# Antibody Fv variants against a Bacteroidota DUF7660 domain-containing protein

Target sequence (residues cited without a prefix): MVNQLYELKVTDRMSFIKFLDLLHQDLLEQPETWENKTLSDFLEALAAYTKDIQGYYDNTDANVDAEKAAWSTFADIFKGAKIYE

Starting Fv (heavy chain H: and light chain L:, each numbered sequentially): VH: QVQLVESGGGVVRPGRSLRLSCAASGFNFGRRAMNWVRQAPGKGLEWVAYISPESEIIYYRDSVKGRFTISRDDSKNTLYLQMNSLRTEDTAVYYCARRISKNDDPSVQGGGLDVWGLGTTVTVSS VL: DIVMTQSPLSLSVTPGEPASISCRSSQSADESSWRNGVDWYLQKPGHSPQLLIYLDSNRASGVPDRFSGSGSGTEYTLKISRVEAEDVGVYYCMQKLILQRTFGQGTKLEIK

Co-folded model of the target and the binder:
Amino acid sequence: MVNQLYELKVTDRMSFIKFLDLLHQDLLEQPETWENKTLSDFLEALAAYTKDIQGYYDNTDANVDAEKAAWSTFADIFKGAKIYE
Amino acid sequence: QVQLVESGGGVVRPGRSLRLSCAASGFNFGRRAMNWVRQAPGKGLEWVAYISPESEIIYYRDSVKGRFTISRDDSKNTLYLQMNSLRTEDTAVYYCARRISKNDDPSVQGGGLDVWGLGTTVTVSS
Amino acid sequence: DIVMTQSPLSLSVTPGEPASISCRSSQSADESSWRNGVDWYLQKPGHSPQLLIYLDSNRASGVPDRFSGSGSGTEYTLKISRVEAEDVGVYYCMQKLILQRTFGQGTKLEIK
Repeated sequence: MVNQLYELKVTDRMSFIKFLDLLHQDLLEQPETWENKTLSDFLEALAAYTKDIQGYYDNTDANVDAEKAAWSTFADIFKGAKIYE
Repeated sequence: QVQLVESGGGVVRPGRSLRLSCAASGFNFGRRAMNWVRQAPGKGLEWVAYISPESEIIYYRDSVKGRFTISRDDSKNTLYLQMNSLRTEDTAVYYCARRISKNDDPSVQGGGLDVWGLGTTVTVSS
Repeated sequence: DIVMTQSPLSLSVTPGEPASISCRSSQSADESSWRNGVDWYLQKPGHSPQLLIYLDSNRASGVPDRFSGSGSGTEYTLKISRVEAEDVGVYYCMQKLILQRTFGQGTKLEIK
């Protein structure tokens, strides 16, 4: 089954709201797929991945500047924090 | 039993391509981050690439960036490494390796590579 | 890249005696990532590598108590309290920032 969480294009406030709903449902329905399922672990992972995400973008030639706030960048950070270690 | 089996290695000339596969069994492949690690003849270990669950996070060593592509097909429990523009310095045994998970070991805090395959040999020579 | 420097590169040990292998990193872990650490791997002759220690000091499943790890910042150590014949092989440290990993050059352990 294709997971809508990973297929959604996040480009604006409305799609970010839908993204957060999907992320919440993913935790409720599939907690075993989360490395960082406590609030403490997730917040630590958010901070760590936000620090490192420019390296990911550069490494994959995504042409994204993490210094520029964007709804898509925030969604990427949140998705990464689920499994970031 | 938990197992990783690599295939697709061979002898090729510089500039050519190869695709390596790693078949996983005995665990939930889709939930696990996976790596490729290589070892040139008579040399030490060298990390090549990483891929997270859902292919959300992917990362390469600098020397293969732009030439190699790591991917996964969770429906087939298979990890891939597409190697383009091969060079003689890419000659090595290539291992796939599974990352340990907090779900397996509650003391894990960014764990190690707990399961390795037997490797597949890639030789790049003129 | 973070460079991991192992010492010694070769070690010859009498069975039953202790052994110690160190790794020094070119960067301290405390500035790059809160989740970084050092793993230790053993590659026995003719075999794939196997995990011994992860995140500095945690023993992997099935690894005997005689193996222990420690360290912080730029200095990391693997100790074997009593070397046995089955411990021969090449030992590697590996540092991980979450995205990038680098191995040390290896330490060959032999029995005298």

All structures and binding outcomes here are computed predictions, not measurements.

## 1. L:W34R

L:W34R yields a binder predicted to grip the target about as firmly as the starting Fv. L:Trp34 rests against target Glu44, whereas arginine forms salt bridges with Asp41 and Glu44. The charge pairing may simply offset what is lost, including hydrogen bonds elsewhere to Asp58 and Asn59. The starting Fv remains the parent sequence.

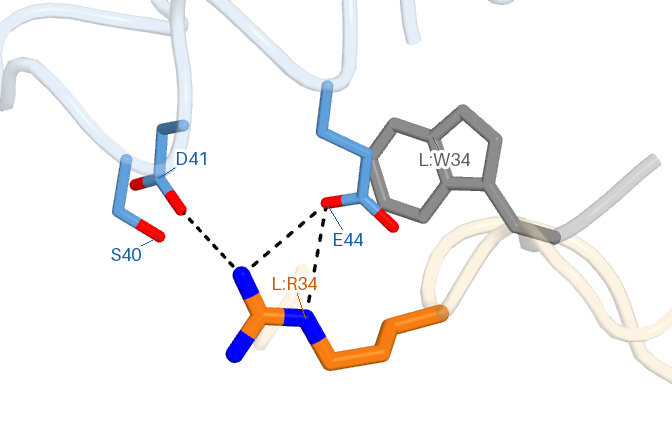
L:W34R with the old binder laid onto the new pose, showing the old side chain in gray, the new one in orange, and target Ser40, Asp41 and Glu44 in blue. These views use one predicted model apiece and draw its polar contacts as dashes; the description keeps to bonds found in a majority of the models.

## 2. L:W34F

Were the parent sequence to take on L:W34F, the expected result would be little change in binding. The smaller ring only grazes target Glu44, which suggests that tryptophan's fuller contact is worth little. The substitution is not kept.

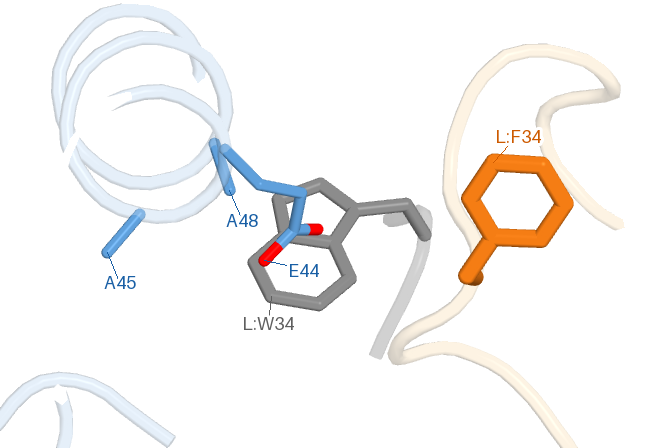
L:W34F beside target Glu44, Ala45 and Ala48.

## 3. H:I57R

With H:I57R, predicted binding weakens sharply. H:Ile57 nestles against target Tyr49, Gly80, Ile83 and Tyr84, a largely nonpolar patch that probably cannot accommodate a long, charged side chain. The variant cannot be placed reliably on the target, so its contacts are unknown, and it is dropped.

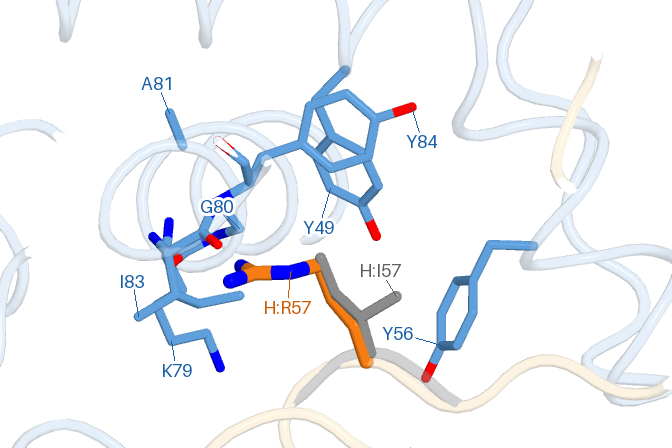
H:I57R laid onto the earlier design's pose, among target Tyr49, Tyr56, Gly80, Ile83 and Tyr84.

## 4. H:E56I

H:E56I gives a binder modelled to hold the target more firmly than the parent sequence does. H:Glu56 lies against target Tyr6 and Lys79, but close to the like-charged Asp76. Isoleucine keeps both contacts, sheds the charge and reaches Ile83, while nearby H:Glu54 gains a hydrogen bond to Tyr6 and a salt bridge with Lys82. Less repulsion and better nonpolar packing plausibly both contribute. This variant becomes the parent sequence.

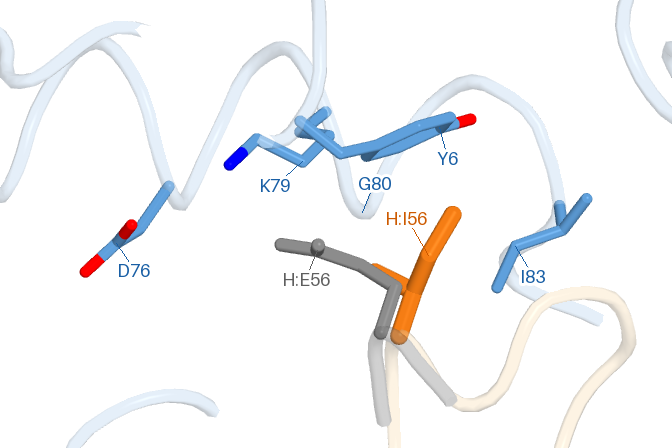
H:E56I with target Tyr6, Asp76, Lys79 and Ile83.

## 5. H:I56T

Adopting H:I56T would bring a predicted drop in binding. Threonine still meets target Lys79 but gives up Tyr6 and Ile83, and H:Glu54 loses its new hydrogen bond and salt bridge. Since threonine is also uncharged, isoleucine's nonpolar bulk seems to matter in its own right. H:Ile56 stays.

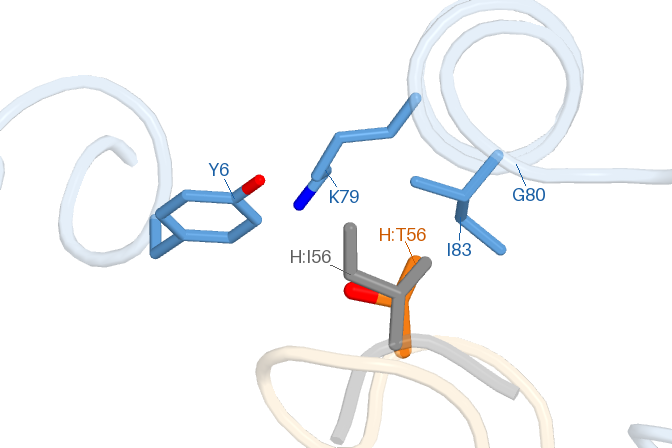
H:I56T with target Tyr6, Lys79 and Ile83.

## 6. L:R35W

With L:R35W, computed binding holds steady. L:Arg35 forms a salt bridge with target Glu44 and hydrogen bonds to Asn36 and the Tyr84 backbone. Tryptophan loses these but keeps the packing against Ala45, Tyr84 and Glu85, extending it to Glu44 and Ala48. A broad ring apparently compensates for the polar bonds. The parent sequence keeps arginine.

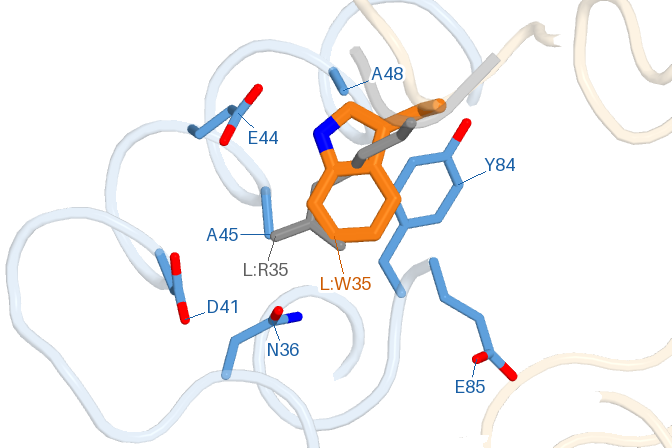
L:R35W among target Asn36, Glu44, Ala45, Ala48, Tyr84 and Glu85.

## 7. H:R99E

H:R99E yields a binder expected to grip less firmly than the parent sequence. H:Arg99 lies along target Glu85 and forms a salt bridge with it, while glutamate finds no lasting partner. Reversing the charge probably turns an attraction into a repulsion, and the variant is set aside.

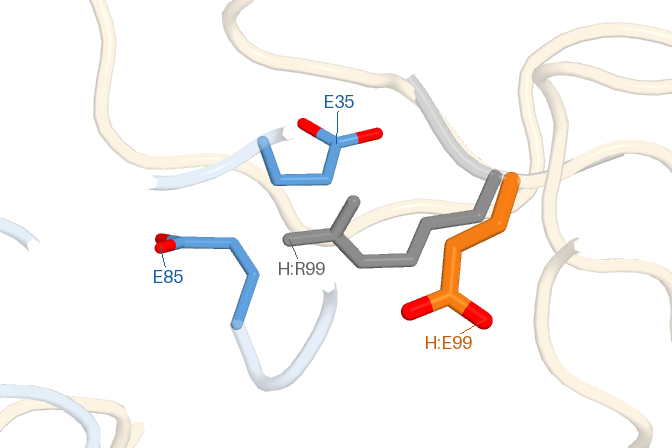
H:R99E near target Glu35 and Glu85.

## 8. H:A33W

Were the binder to take on H:A33W, the result would be a large improvement in predicted binding. H:Ala33 makes no consistent contact, but tryptophan reaches target Ile83 and Tyr84 and hydrogen-bonds to the Ile83 backbone. H:Tyr50 also trades its hydrogen bond to Glu85 for one to Tyr56, and settles against that ring. The indole likely fills unused space beside the nonpolar patch, outweighing lost hydrogen bonds to Glu35 and Asn36. The substitution joins H:E56I in the parent sequence.

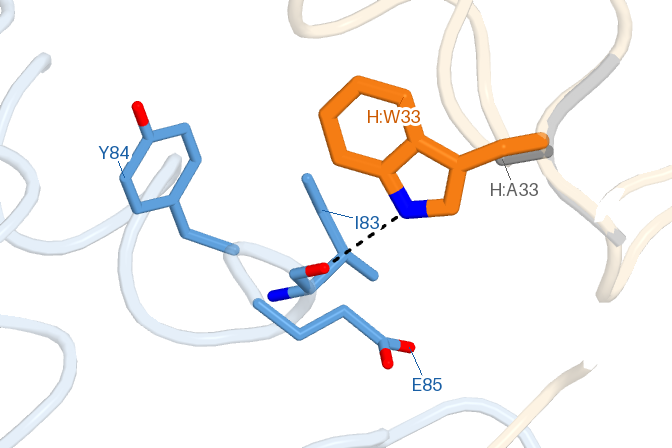
H:A33W beside target Ile83, Tyr84 and Glu85.

## 9. H:S101H

With H:S101H, modelled binding stays about level. Histidine preserves serine's hydrogen bond to target Glu35 and adds packing there, but neighboring H:Lys102 loses its links to Asn36 and Asp41. The gains and losses may cancel, and serine is retained.

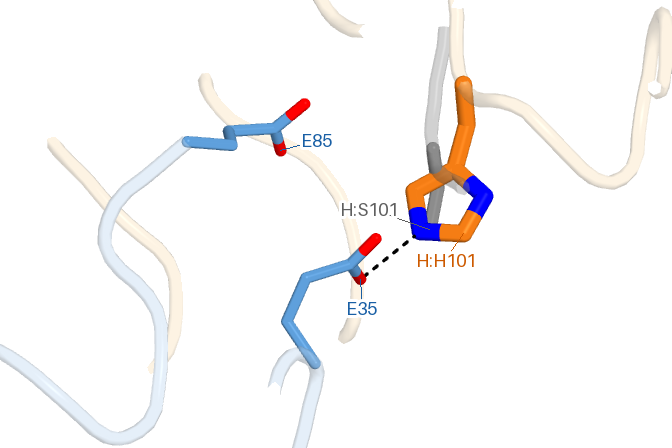
H:S101H near target Glu35 and Glu85.

## 10. L:W34R

L:W34R, now made on H:A33W+H:E56I, yields a binder predicted to grip more firmly than that parent sequence. L:Trp34 leans on target Glu44 and Glu85, whereas arginine has no persistent contact, although adjacent L:Arg35 gains a salt bridge with Glu44. Extra positive charge near this acidic surface may help, but the contacts do not explain why the same substitution is neutral in variant 1. It is carried forward.

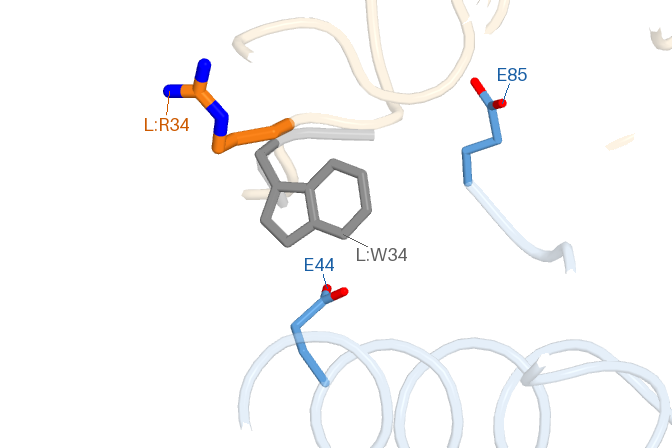
L:W34R near target Glu44 and Glu85.

## 11. H:Y59S

Taking on H:Y59S would mean a large loss of computed binding. H:Tyr59 covers target Tyr56 and Asn59, while serine only brushes Asn59. H:Tyr50 and H:Ile57 lose hold of Tyr56 too, suggesting that the ring supports a whole cluster of contacts. The parent sequence is unchanged.

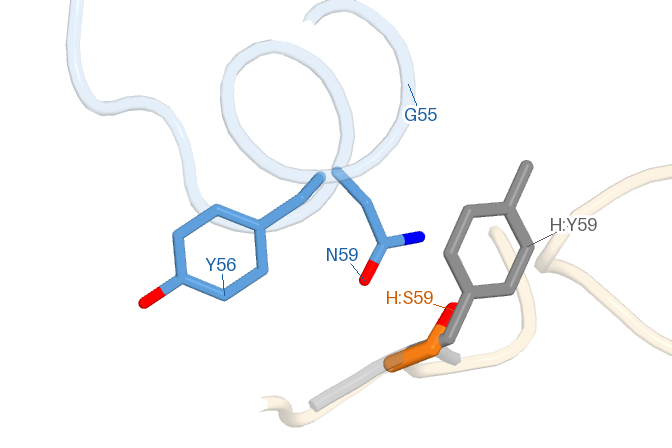
H:Y59S with target Gly55, Tyr56 and Asn59.

## 12. H:Y50R

With H:Y50R, predicted binding falls steeply. H:Tyr50 both hydrogen-bonds to and presses against target Tyr56, whereas arginine makes no stable contact. H:Trp33 also slips off Tyr84, and L:Leu99 off Tyr56. A flexible, charged side chain appears to be a poor replacement in this aromatic cluster, so tyrosine stays.

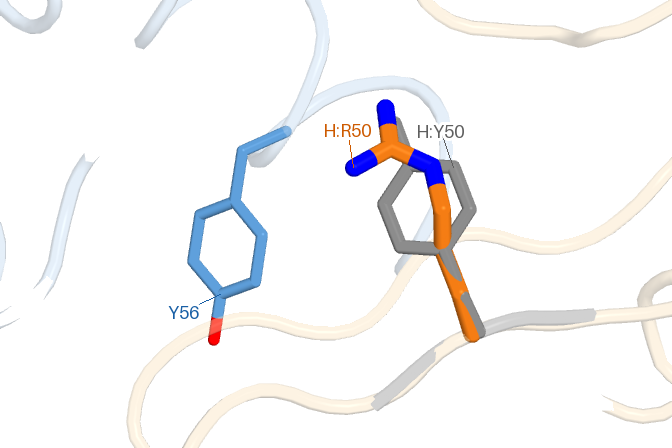
H:Y50R beside target Tyr56.

## 13. H:K102D

H:K102D gives a binder expected to hold the target far less firmly than the parent sequence does. H:Lys102 hydrogen-bonds to target Asn36, while aspartate engages nothing consistently, and H:Trp33 loses its Ile83 hydrogen bond and Tyr84 packing. A short, negative side chain probably suits a region containing Glu35 and Asp41 poorly. The variant is dropped.

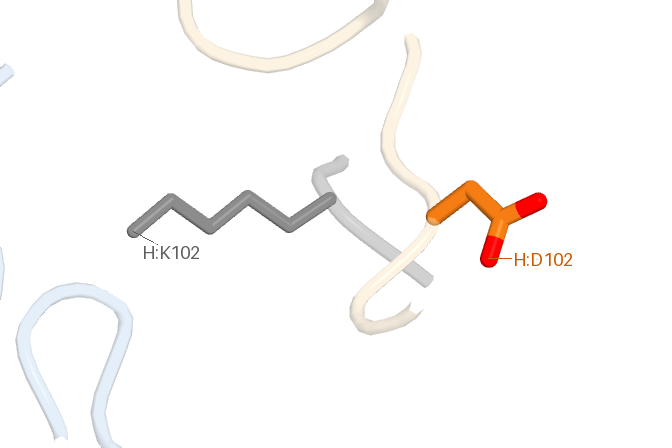
H:K102D with the old binder laid onto the new pose, and no target residue close enough to draw.

## 14. L:E31D

Were the binder to adopt L:E31D, modelled binding would be essentially unchanged. Aspartate keeps glutamate's salt bridge with target Lys51 but no longer packs against it, so the extra methylene seems dispensable. The parent sequence keeps glutamate.

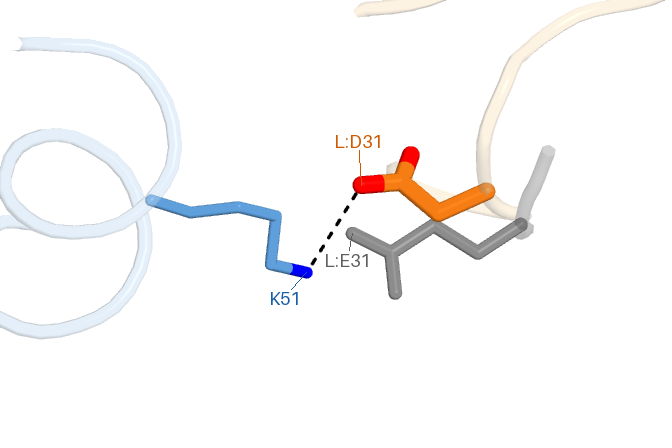
L:E31D beside target Lys51.

## 15. H:Q109K

With H:Q109K, predicted binding holds steady. Lysine retains glutamine's contact with target Glu85 and adds a salt bridge with Asp41. Such a pair may gain little over leaving both charges in water. The substitution is not kept.

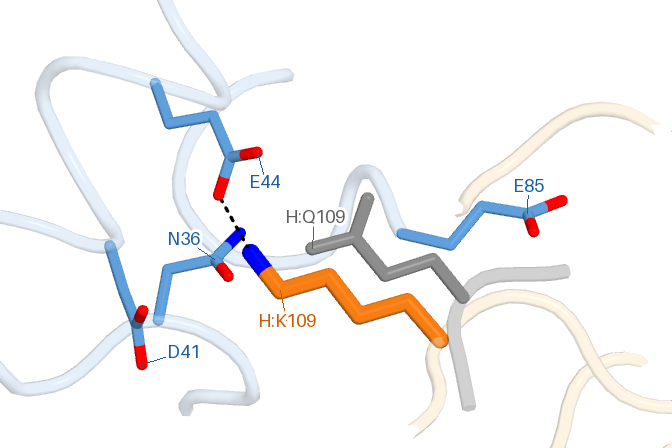
H:Q109K among target Asn36, Asp41, Glu44 and Glu85.

## 16. H:W33N

H:W33N yields a binder computed to grip much less firmly than the parent sequence. Asparagine merely skims target Glu85, giving up tryptophan's backbone hydrogen bond to Ile83 and its packing against Ile83 and Tyr84. H:Tyr50 and H:Ile57 also part from Tyr56. Like alanine, asparagine is probably too small to fill this space, and tryptophan stays.

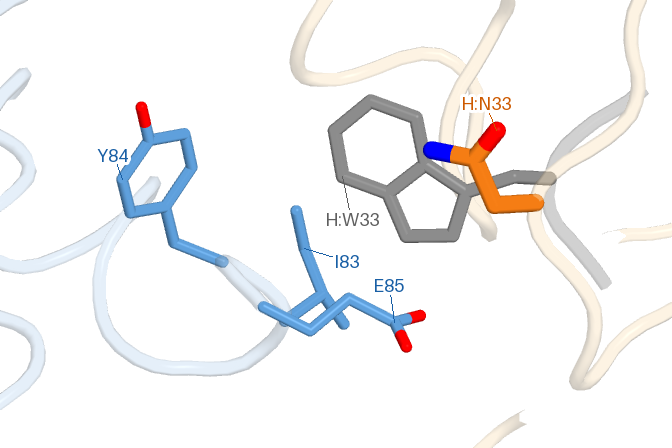
H:W33N beside target Ile83, Tyr84 and Glu85.

## The final design and what the target wants

The best design is variant 10, H:A33W+H:E56I+L:W34R. It is predicted to bind far better than the starting Fv, with a confidently modelled interface.

Final sequence: VH: QVQLVESGGGVVRPGRSLRLSCAASGFNFGRRWMNWVRQAPGKGLEWVAYISPESIIIYYRDSVKGRFTISRDDSKNTLYLQMNSLRTEDTAVYYCARRISKNDDPSVQGGGLDVWGLGTTVTVSS VL: DIVMTQSPLSLSVTPGEPASISCRSSQSADESSRRNGVDWYLQKPGHSPQLLIYLDSNRASGVPDRFSGSGSGTEYTLKISRVEAEDVGVYYCMQKLILQRTFGQGTKLEIK

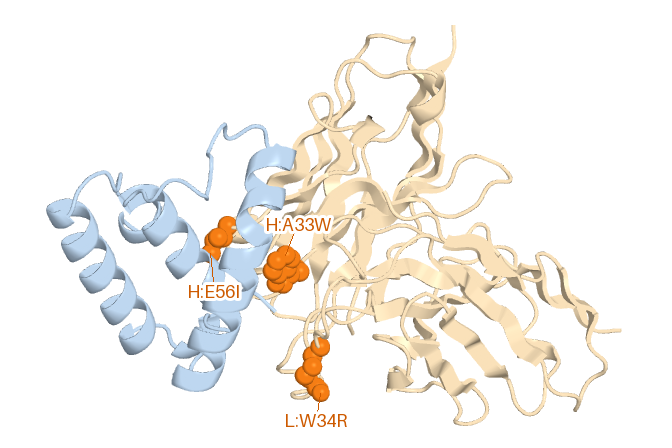
The whole final complex, with the target in pale blue, the binder in pale orange and the side chains that differ from the start as orange spheres.

The predictions favor aromatic and nonpolar heavy-chain residues gathered around target Tyr56, Ile83 and Tyr84. This core calls for a large ring that can donate a hydrogen bond at H:33, tyrosines at H:50 and H:59, and branched nonpolar side chains such as isoleucine at H:56 and H:57.

Toward the target's acidic residues, the predictions favor arginine at H:99 and lysine at H:102, along with arginine at L:34 once H:Trp33 and H:Ile56 are present. An added salt bridge does not by itself ensure better predicted binding. L:31, L:35, H:101 and H:109 each tolerate the alternative tried, without clear benefit.

The changes to avoid, by these predictions, are small polar residues at H:33, H:56 or H:59, arginine at H:50 or H:57, and negative charge at H:56, H:99 or H:102.